Scientist: The target is a bacterial cysteine-rich CPCC domain-containing protein, possibly just one domain of it. The site is mostly loops and strands, and the binder is a nanobody, with both chains numbered sequentially.

Target: MQQAICPCCRFPTLEKRGNDDICKVCKWQDDGQDDPHADEVWGGPNFDYSLTEARKNFKTYRIMFRESDREN

Starting nanobody: QVQLVESGGGSVQAGGSLRLSCAASGVTLSNYNTGWFRQAPGKQREFVAAIRSTDGSTYYADSVKGRFTITRDNAKNTMYLQMDSLKPEDTAVYYCNARRLLRDGGLDYYWGQGTQVTVSS

Predicted starting complex, target first:
């Protein structure tokens, strides 16, 4: 199994980097963002999140999303 | 049975317009983050446009801003991509996508089958 590391949660959950696959653990949709660009907001499939914010949310909530973006 | 079915693709001259549709059954699209992605031959799939379900905000790739418009018709359970001022570099298979974080932490997500858009110079 050839899996790439999700840049948000660091688990090997992606088929390859930068192909808009969705990480099953943290739900990051991988547009290819990574260091050193982690602080940037790319405005793509991850909306107004930066990778840095997604990582912080994962540490706290075990998912990339703010509470305001989660369903009831 | 959940399905996302794209339609509206075809061939058009540069500068022309097309409107893609993504009709959903088995789910209510307004509960999902929804979007369009595209893949040209020999390239990776790339983001085109999306609607965030929680607030209805829209997001576009820089390459399509000002030319493409994503909308959703909740009564028809259908999402649209209006593509104006088309360029040869917009040639790709276009896919619609819907995803929703479930209460239990699971992810409910779907991809359509794709519809071909060809823009000739």
């Amino acid at each position: 199994m050839q899996q790439a590391i999700c840049p948000c949660c660091r688990f090997p959950t992606l088929e390859k980097r930068g192909n808009d696959d969705i990480c099953k653990v943290c739900k990051w949709q991988d547009d290819g963002q990574d260091d050193p660009h982690a602080d940037e907001v790319w405005g793509g499939p991850n909306f107004d999140y930066s990778l840095t914010e997604a990582r912080k949310n994962f540490k706290t909530y075990r998912i990339m999303f703010r509470e305001s973006d989660r369903e009831n | 049975q959940v399905q996302l079915v794209e339609s509206g693709g075809g061939s058009v001259q540069a500068g022309g317009s097309l409107r893609l549709s993504c009709a959903a059954s088995g789910v209510t699209l307004s509960n999902y983050n929804t979007g369009w992605f595209r893949q040209a031959p020999g390239k990776q799939r790339e983001f085109v446009a999306a609607i965030r379900s929680t607030d209805g905000s829209t997001y576009y790739a820089d390459s399509v801003k000002g030319r493409f418009t994503i909308t959703r018709d909740n009564a028809k359970n259908t999402m649209y991509l209006q593509m104006d001022s088309l360029k040869p570099e917009d040639t790709a298979v276009y896919y619609c996508n819907a995803r929703r974080l479930l209460r239990d932490g699971g992810l409910d997500y779907y991809w359509g089958q794709g519809t071909q858009v060809t823009v000739s110079s």

Colleague: Every structure and binding outcome here is computed; nothing is measured.

Scientist: Each mutant builds on the baseline, the best design so far. Would dropping R52Y/L101F mean missing a better binder?

Colleague: No, predicted binding declines sharply. Binder R52 forms salt bridges with target D48 and D69, while L101 rests against target K27, I63 and R70. Lost charge or added bulk could be responsible, but the mutant has no reliable pose.

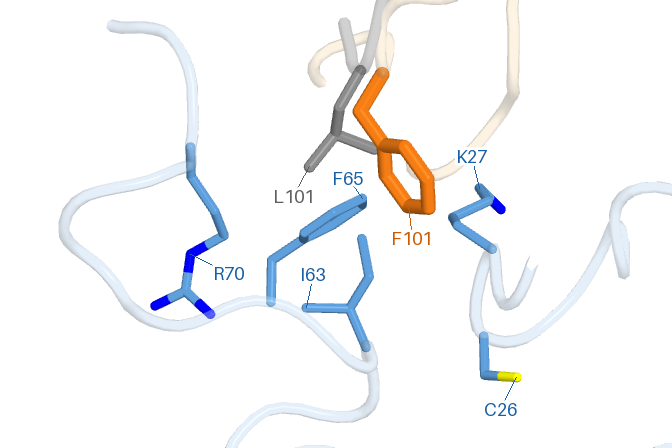
L101F overlaid on the baseline pose near target K27, I63 and R70, with the old side chain gray, the new orange and target residues blue. In every panel, a dashed line is a polar contact in that particular model; some don't hold up in repeat predictions, and the text doesn't count them.

Scientist: Does R99V make the association less stable?

Colleague: Yes, in the prediction. In CDR3, R99 hydrogen-bonds to target Q29 and the backbone of K27 and P45. Valine's side chain cannot do that, though its placement is uncertain.

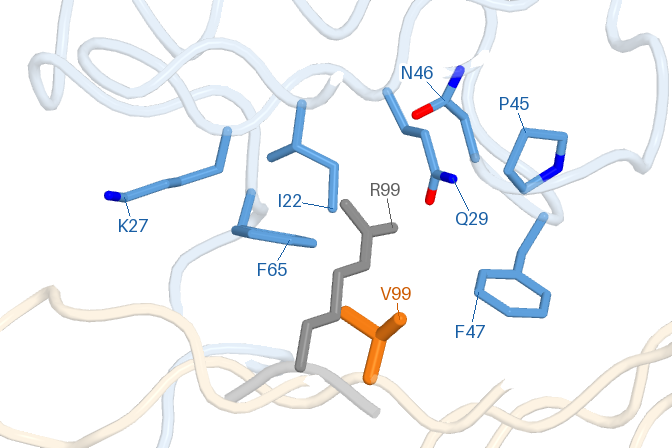
R99V near target K27, Q29 and P45.

Scientist: Imagine the baseline with only N31E/T54H changed. How does affinity compare?

Colleague: It is predicted to be much lower. Binder N31 has no steady partner, but T54 hydrogen-bonds to target D69. Histidine may fit poorly there, but without a dependable pose I cannot separate the substitutions.

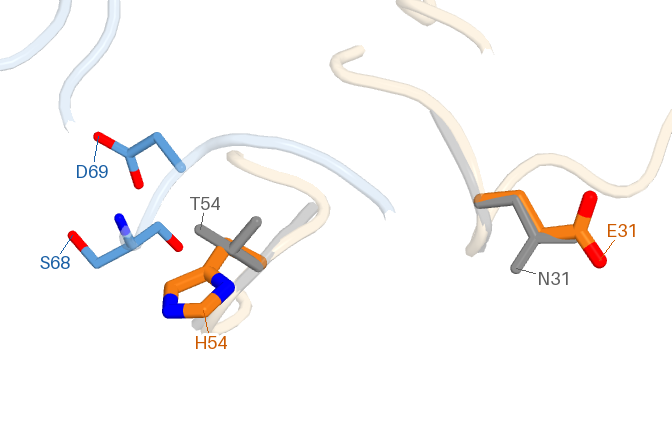
N31E/T54H overlaid on the baseline pose, with target S68 and D69.

Scientist: Is R52L/Y59H a gain-of-affinity pair?

Colleague: No, it greatly reduces predicted affinity. In CDR2, leucine cannot keep R52's salt bridges, and histidine replaces a tyrosine lying against target G43, F47 and D48. Either could matter; the new arrangement is unresolved.

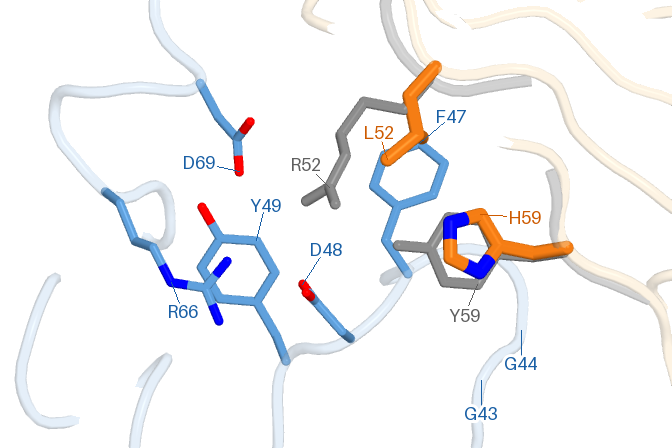
R52L/Y59H overlaid on the baseline pose near target F47, D48 and D69.

Scientist: With Y59R/L101A as the only difference, would binding remain the same?

Colleague: Yes, roughly, as modelled, so the baseline stays. R59 still meets target G43 and F47, while A101 keeps target I63 and trades K27 and R70 for F65. A new hydrogen bond from binder R99 to target N46 may offset the losses.

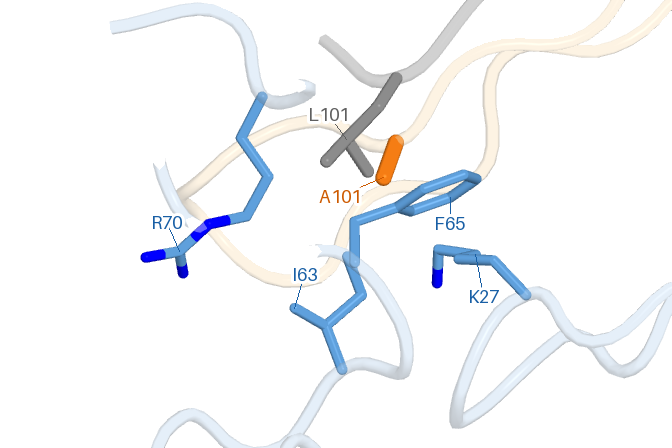
L101A near target I63 and F65.

Scientist: Gain, loss or no change from N33Q/L107W?

Colleague: A predicted loss. Binder N33 touches target F47, and binder L107 touches target I22 and K27. Both replacements are larger, suggesting crowding, but no trustworthy pose confirms it.

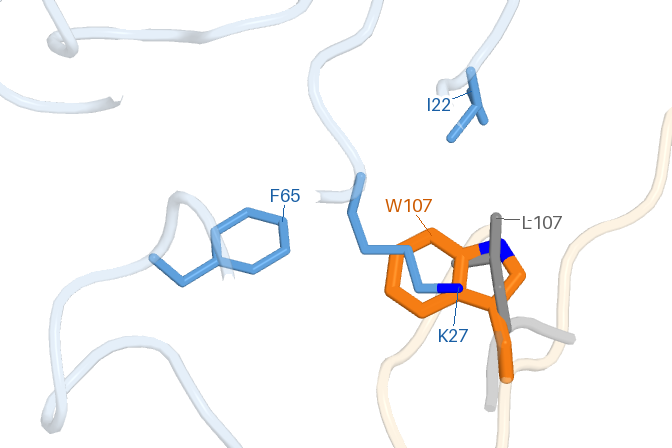
L107W near target I22 and K27.

Scientist: I'm tempted to drop T54S. Would I miss a better binder?

Colleague: No, it is expected to bind about the same. Serine loses threonine's packing against target D69 but keeps the hydrogen bond, so the methyl group seems dispensable.

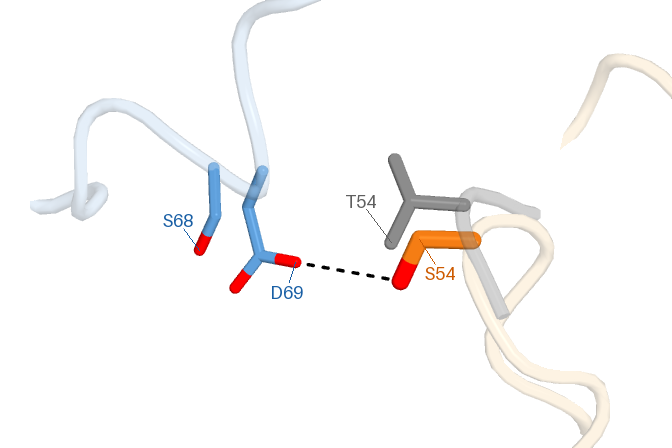
T54S near target S68 and D69.

Scientist: Does S53N/L101G destabilize the association?

Colleague: Yes, modelled stability falls greatly. Binder S53 makes no consistent contact, while glycine removes the side chain facing target I63 and may loosen CDR3. That remains inference, since the mutant cannot be placed confidently.

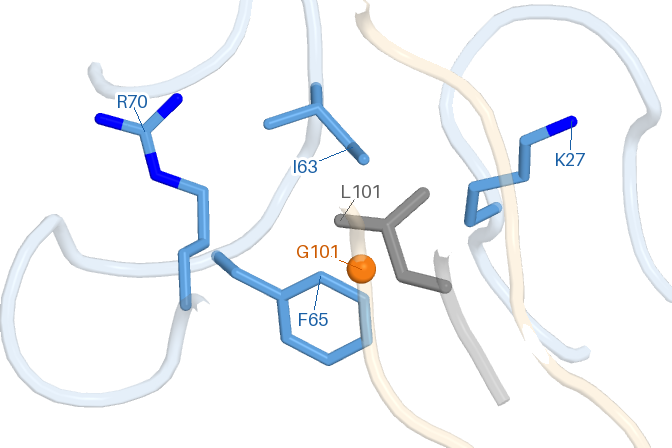
L101G near target K27, I63 and R70.

Scientist: Suppose only T54S/R99I differs. How would affinity compare?

Colleague: Predicted affinity is comparable, so neither is kept. S54 still bonds to target D69. I99 loses arginine's hydrogen bonds but retains target I22, and binder R103 gains a bond to the target N72 backbone. Arginine is evidently replaceable at 99; perhaps isoleucine reaches where valine cannot.

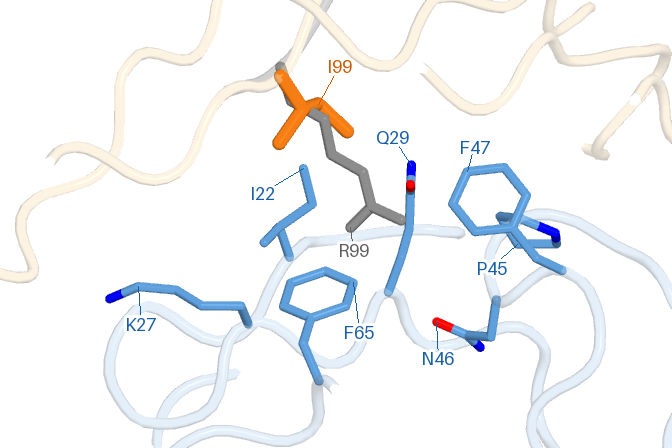
R99I near target I22 and Q29.

Scientist: Is L101V a gain-of-affinity substitution?

Colleague: Yes, predicted affinity improves, making this the baseline. Valine keeps target K27 and I63 and exchanges R70 for F65. A compact, branched side chain may sit better on this largely hydrophobic patch.

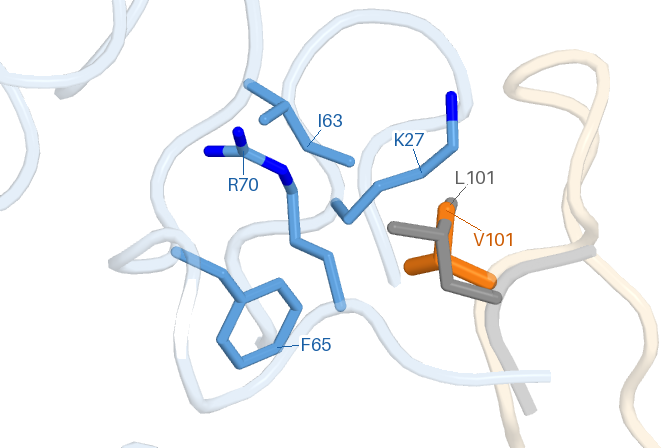
L101V near target K27, I63 and F65.

Scientist: Would binding stay the same with Y59M/V101L?

Colleague: No, computed binding drops sharply. The mutant undoes the valine gain and removes the ring lying on target G43 and F47. Both may contribute, though its pose is too uncertain to show how.

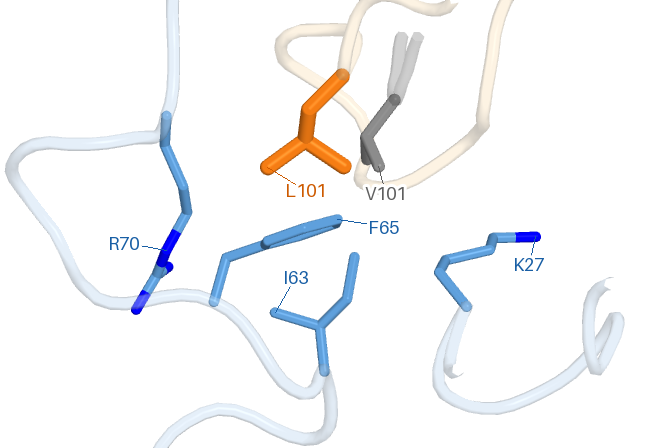
V101L near target I63 and F65.

Scientist: Gain, loss or no change from Y59D/Y109H?

Colleague: A modelled loss. D59 gives up tyrosine's packing for a hydrogen bond to the target G44 backbone, and its charge may repel target D48. H109 still contacts target I22, but could share the blame.

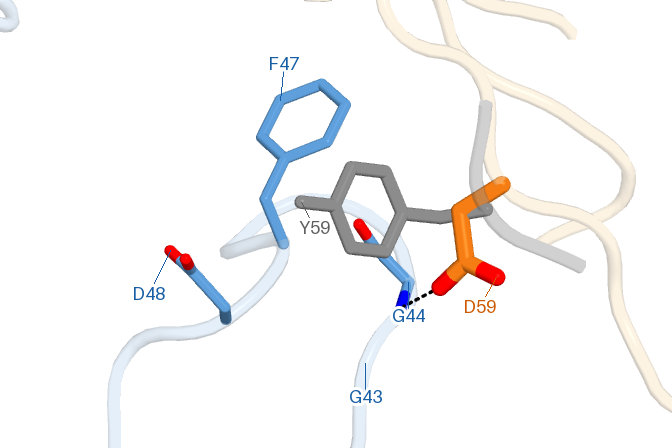
Y59D near target G44, F47 and D48.

Scientist: Would leaving out R52K/R100Y cost me a better binder?

Colleague: Yes, it is predicted to bind better and becomes the baseline. K52 preserves the salt bridges to target D48 and D69, and Y100, like the arginine, only grazes target N72. The contacts do not explain the gain.

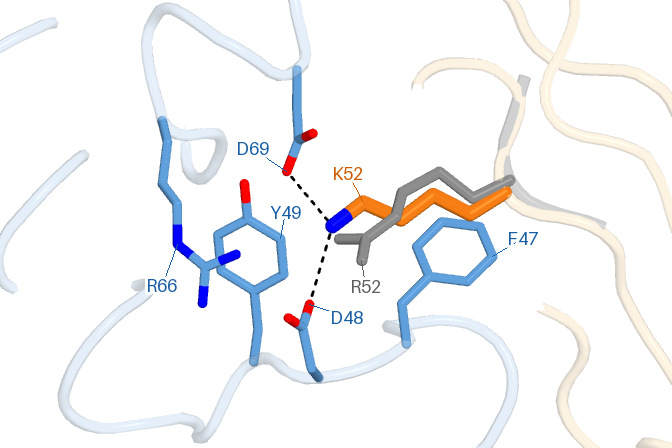
R52K near target D48, R66 and D69.

Scientist: Does Y109N make the complex less stable?

Colleague: Yes, predicted stability falls. Asparagine still touches target I22, and binder Y100 gains a bond to the target E71 backbone. A small polar amide probably covers the hydrophobic isoleucine less well than a ring.

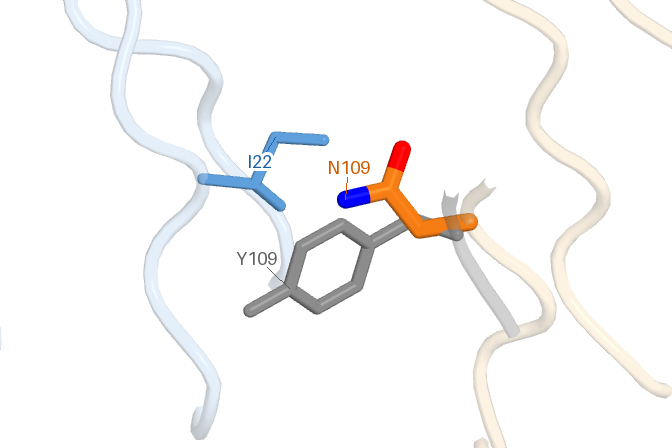
Y109N near target I22.

Scientist: Picture the baseline with just Y100L/V101L. Where is its affinity?

Colleague: Lower, by prediction. L100 makes fuller contact with target N72 and L101 keeps valine's partners, but the binder G105 backbone loses its bond to target K27. The loop may be shifting, consistent with the earlier preference for valine.

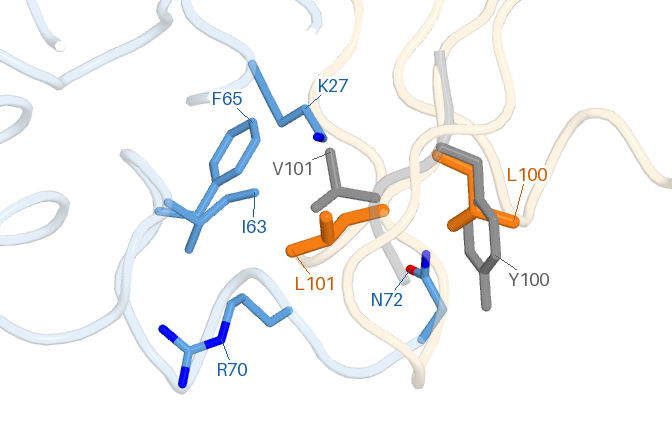
Y100L/V101L near target K27, I63 and N72.

Scientist: Does N97D/Y109L gain affinity?

Colleague: No, computed affinity decreases. Binder position 97 loses its faint contact with target I22 and Q29, and L109 only brushes I22. Framework contacts also go, from F37 to target P45 and from Q44 to the target R17 and G18 backbone, suggesting a wider disturbance.

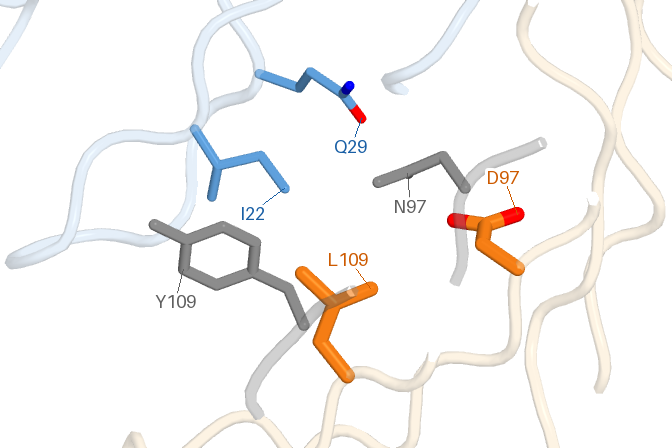
N97D/Y109L near target I22 and Q29.

Scientist: If Y59F/R99L were the only difference, would binding hold steady?

Colleague: No, it is expected to decrease. F59 keeps tyrosine's partners, but L99 loses both arginine's hydrogen bonds and the target I22 contact that isoleucine retains. Those same framework contacts disappear too. R99L seems the likelier cause, though it isn't isolated.

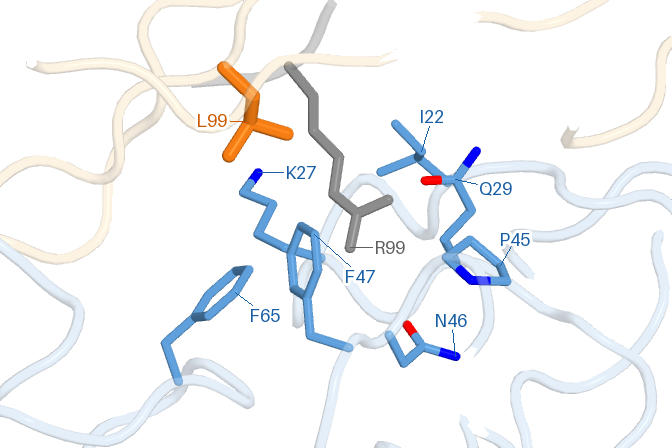
R99L near target I22, Q29 and P45.

Scientist: Gain, loss or no change from T54S/R103Q?

Colleague: A predicted gain, and both are kept. R103 only skims target R70 and E71, whereas Q103 hydrogen-bonds to target K27 and the V25 backbone. Binder L102 and D108 gain packing on target R70 and K27 respectively, while V101 leaves target K27 and I63. S54 keeps its bond to target D69 and is neutral alone in the starting design, so I suspect R103Q, without proof.

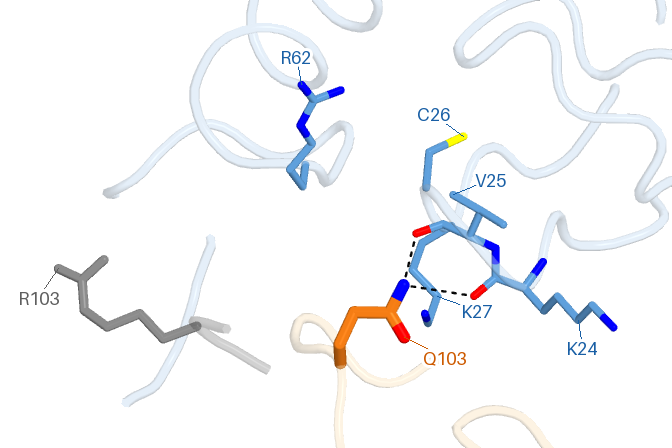
R103Q near target V25 and K27, with the old binder overlaid on the new pose.

Scientist: Which design is best overall?

Colleague: The one carrying R52K/T54S/R100Y/L101V/R103Q. It is predicted to bind far better than the start, with a confidently modelled interface.

Final nanobody: QVQLVESGGGSVQAGGSLRLSCAASGVTLSNYNTGWFRQAPGKQREFVAAIKSSDGSTYYADSVKGRFTITRDNAKNTMYLQMDSLKPEDTAVYYCNARYVLQDGGLDYYWGQGTQVTVSS

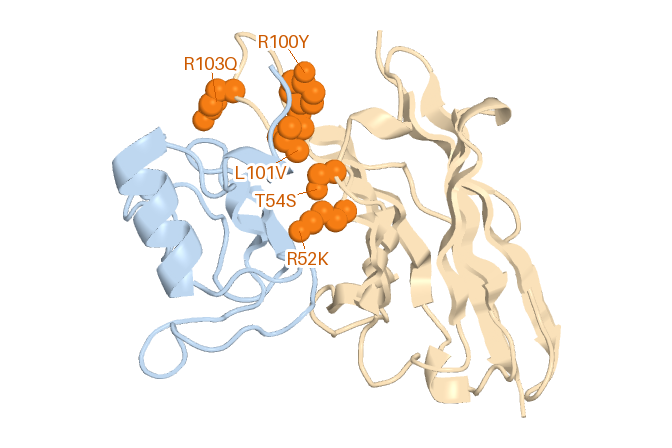
The final complex, with the target pale blue, the binder pale orange and substituted side chains as orange spheres.

Scientist: So what does this target want from a binder?

Colleague: In CDR2, the predictions favor a positive charge at 52 for target D48 and D69, a small hydroxyl side chain at 54, and a residue at 59 that covers target G43 and F47, such as tyrosine.

In CDR3, they favor arginine at 99, with isoleucine tolerated, compact valine at 101, glutamine at 103 for target V25 and K27, and tyrosine at 109 over target I22. Framework F37, Q44, R45 and F47 also carry the interface, including R45's salt bridge to target D21, though alternatives there are untested.

They disfavor valine at 99 and asparagine at 109. Judging only from paired substitutions, also avoid an uncharged 52, an acidic 59, leucine at 99, glycine or phenylalanine at 101, and extra bulk at 54 or 107.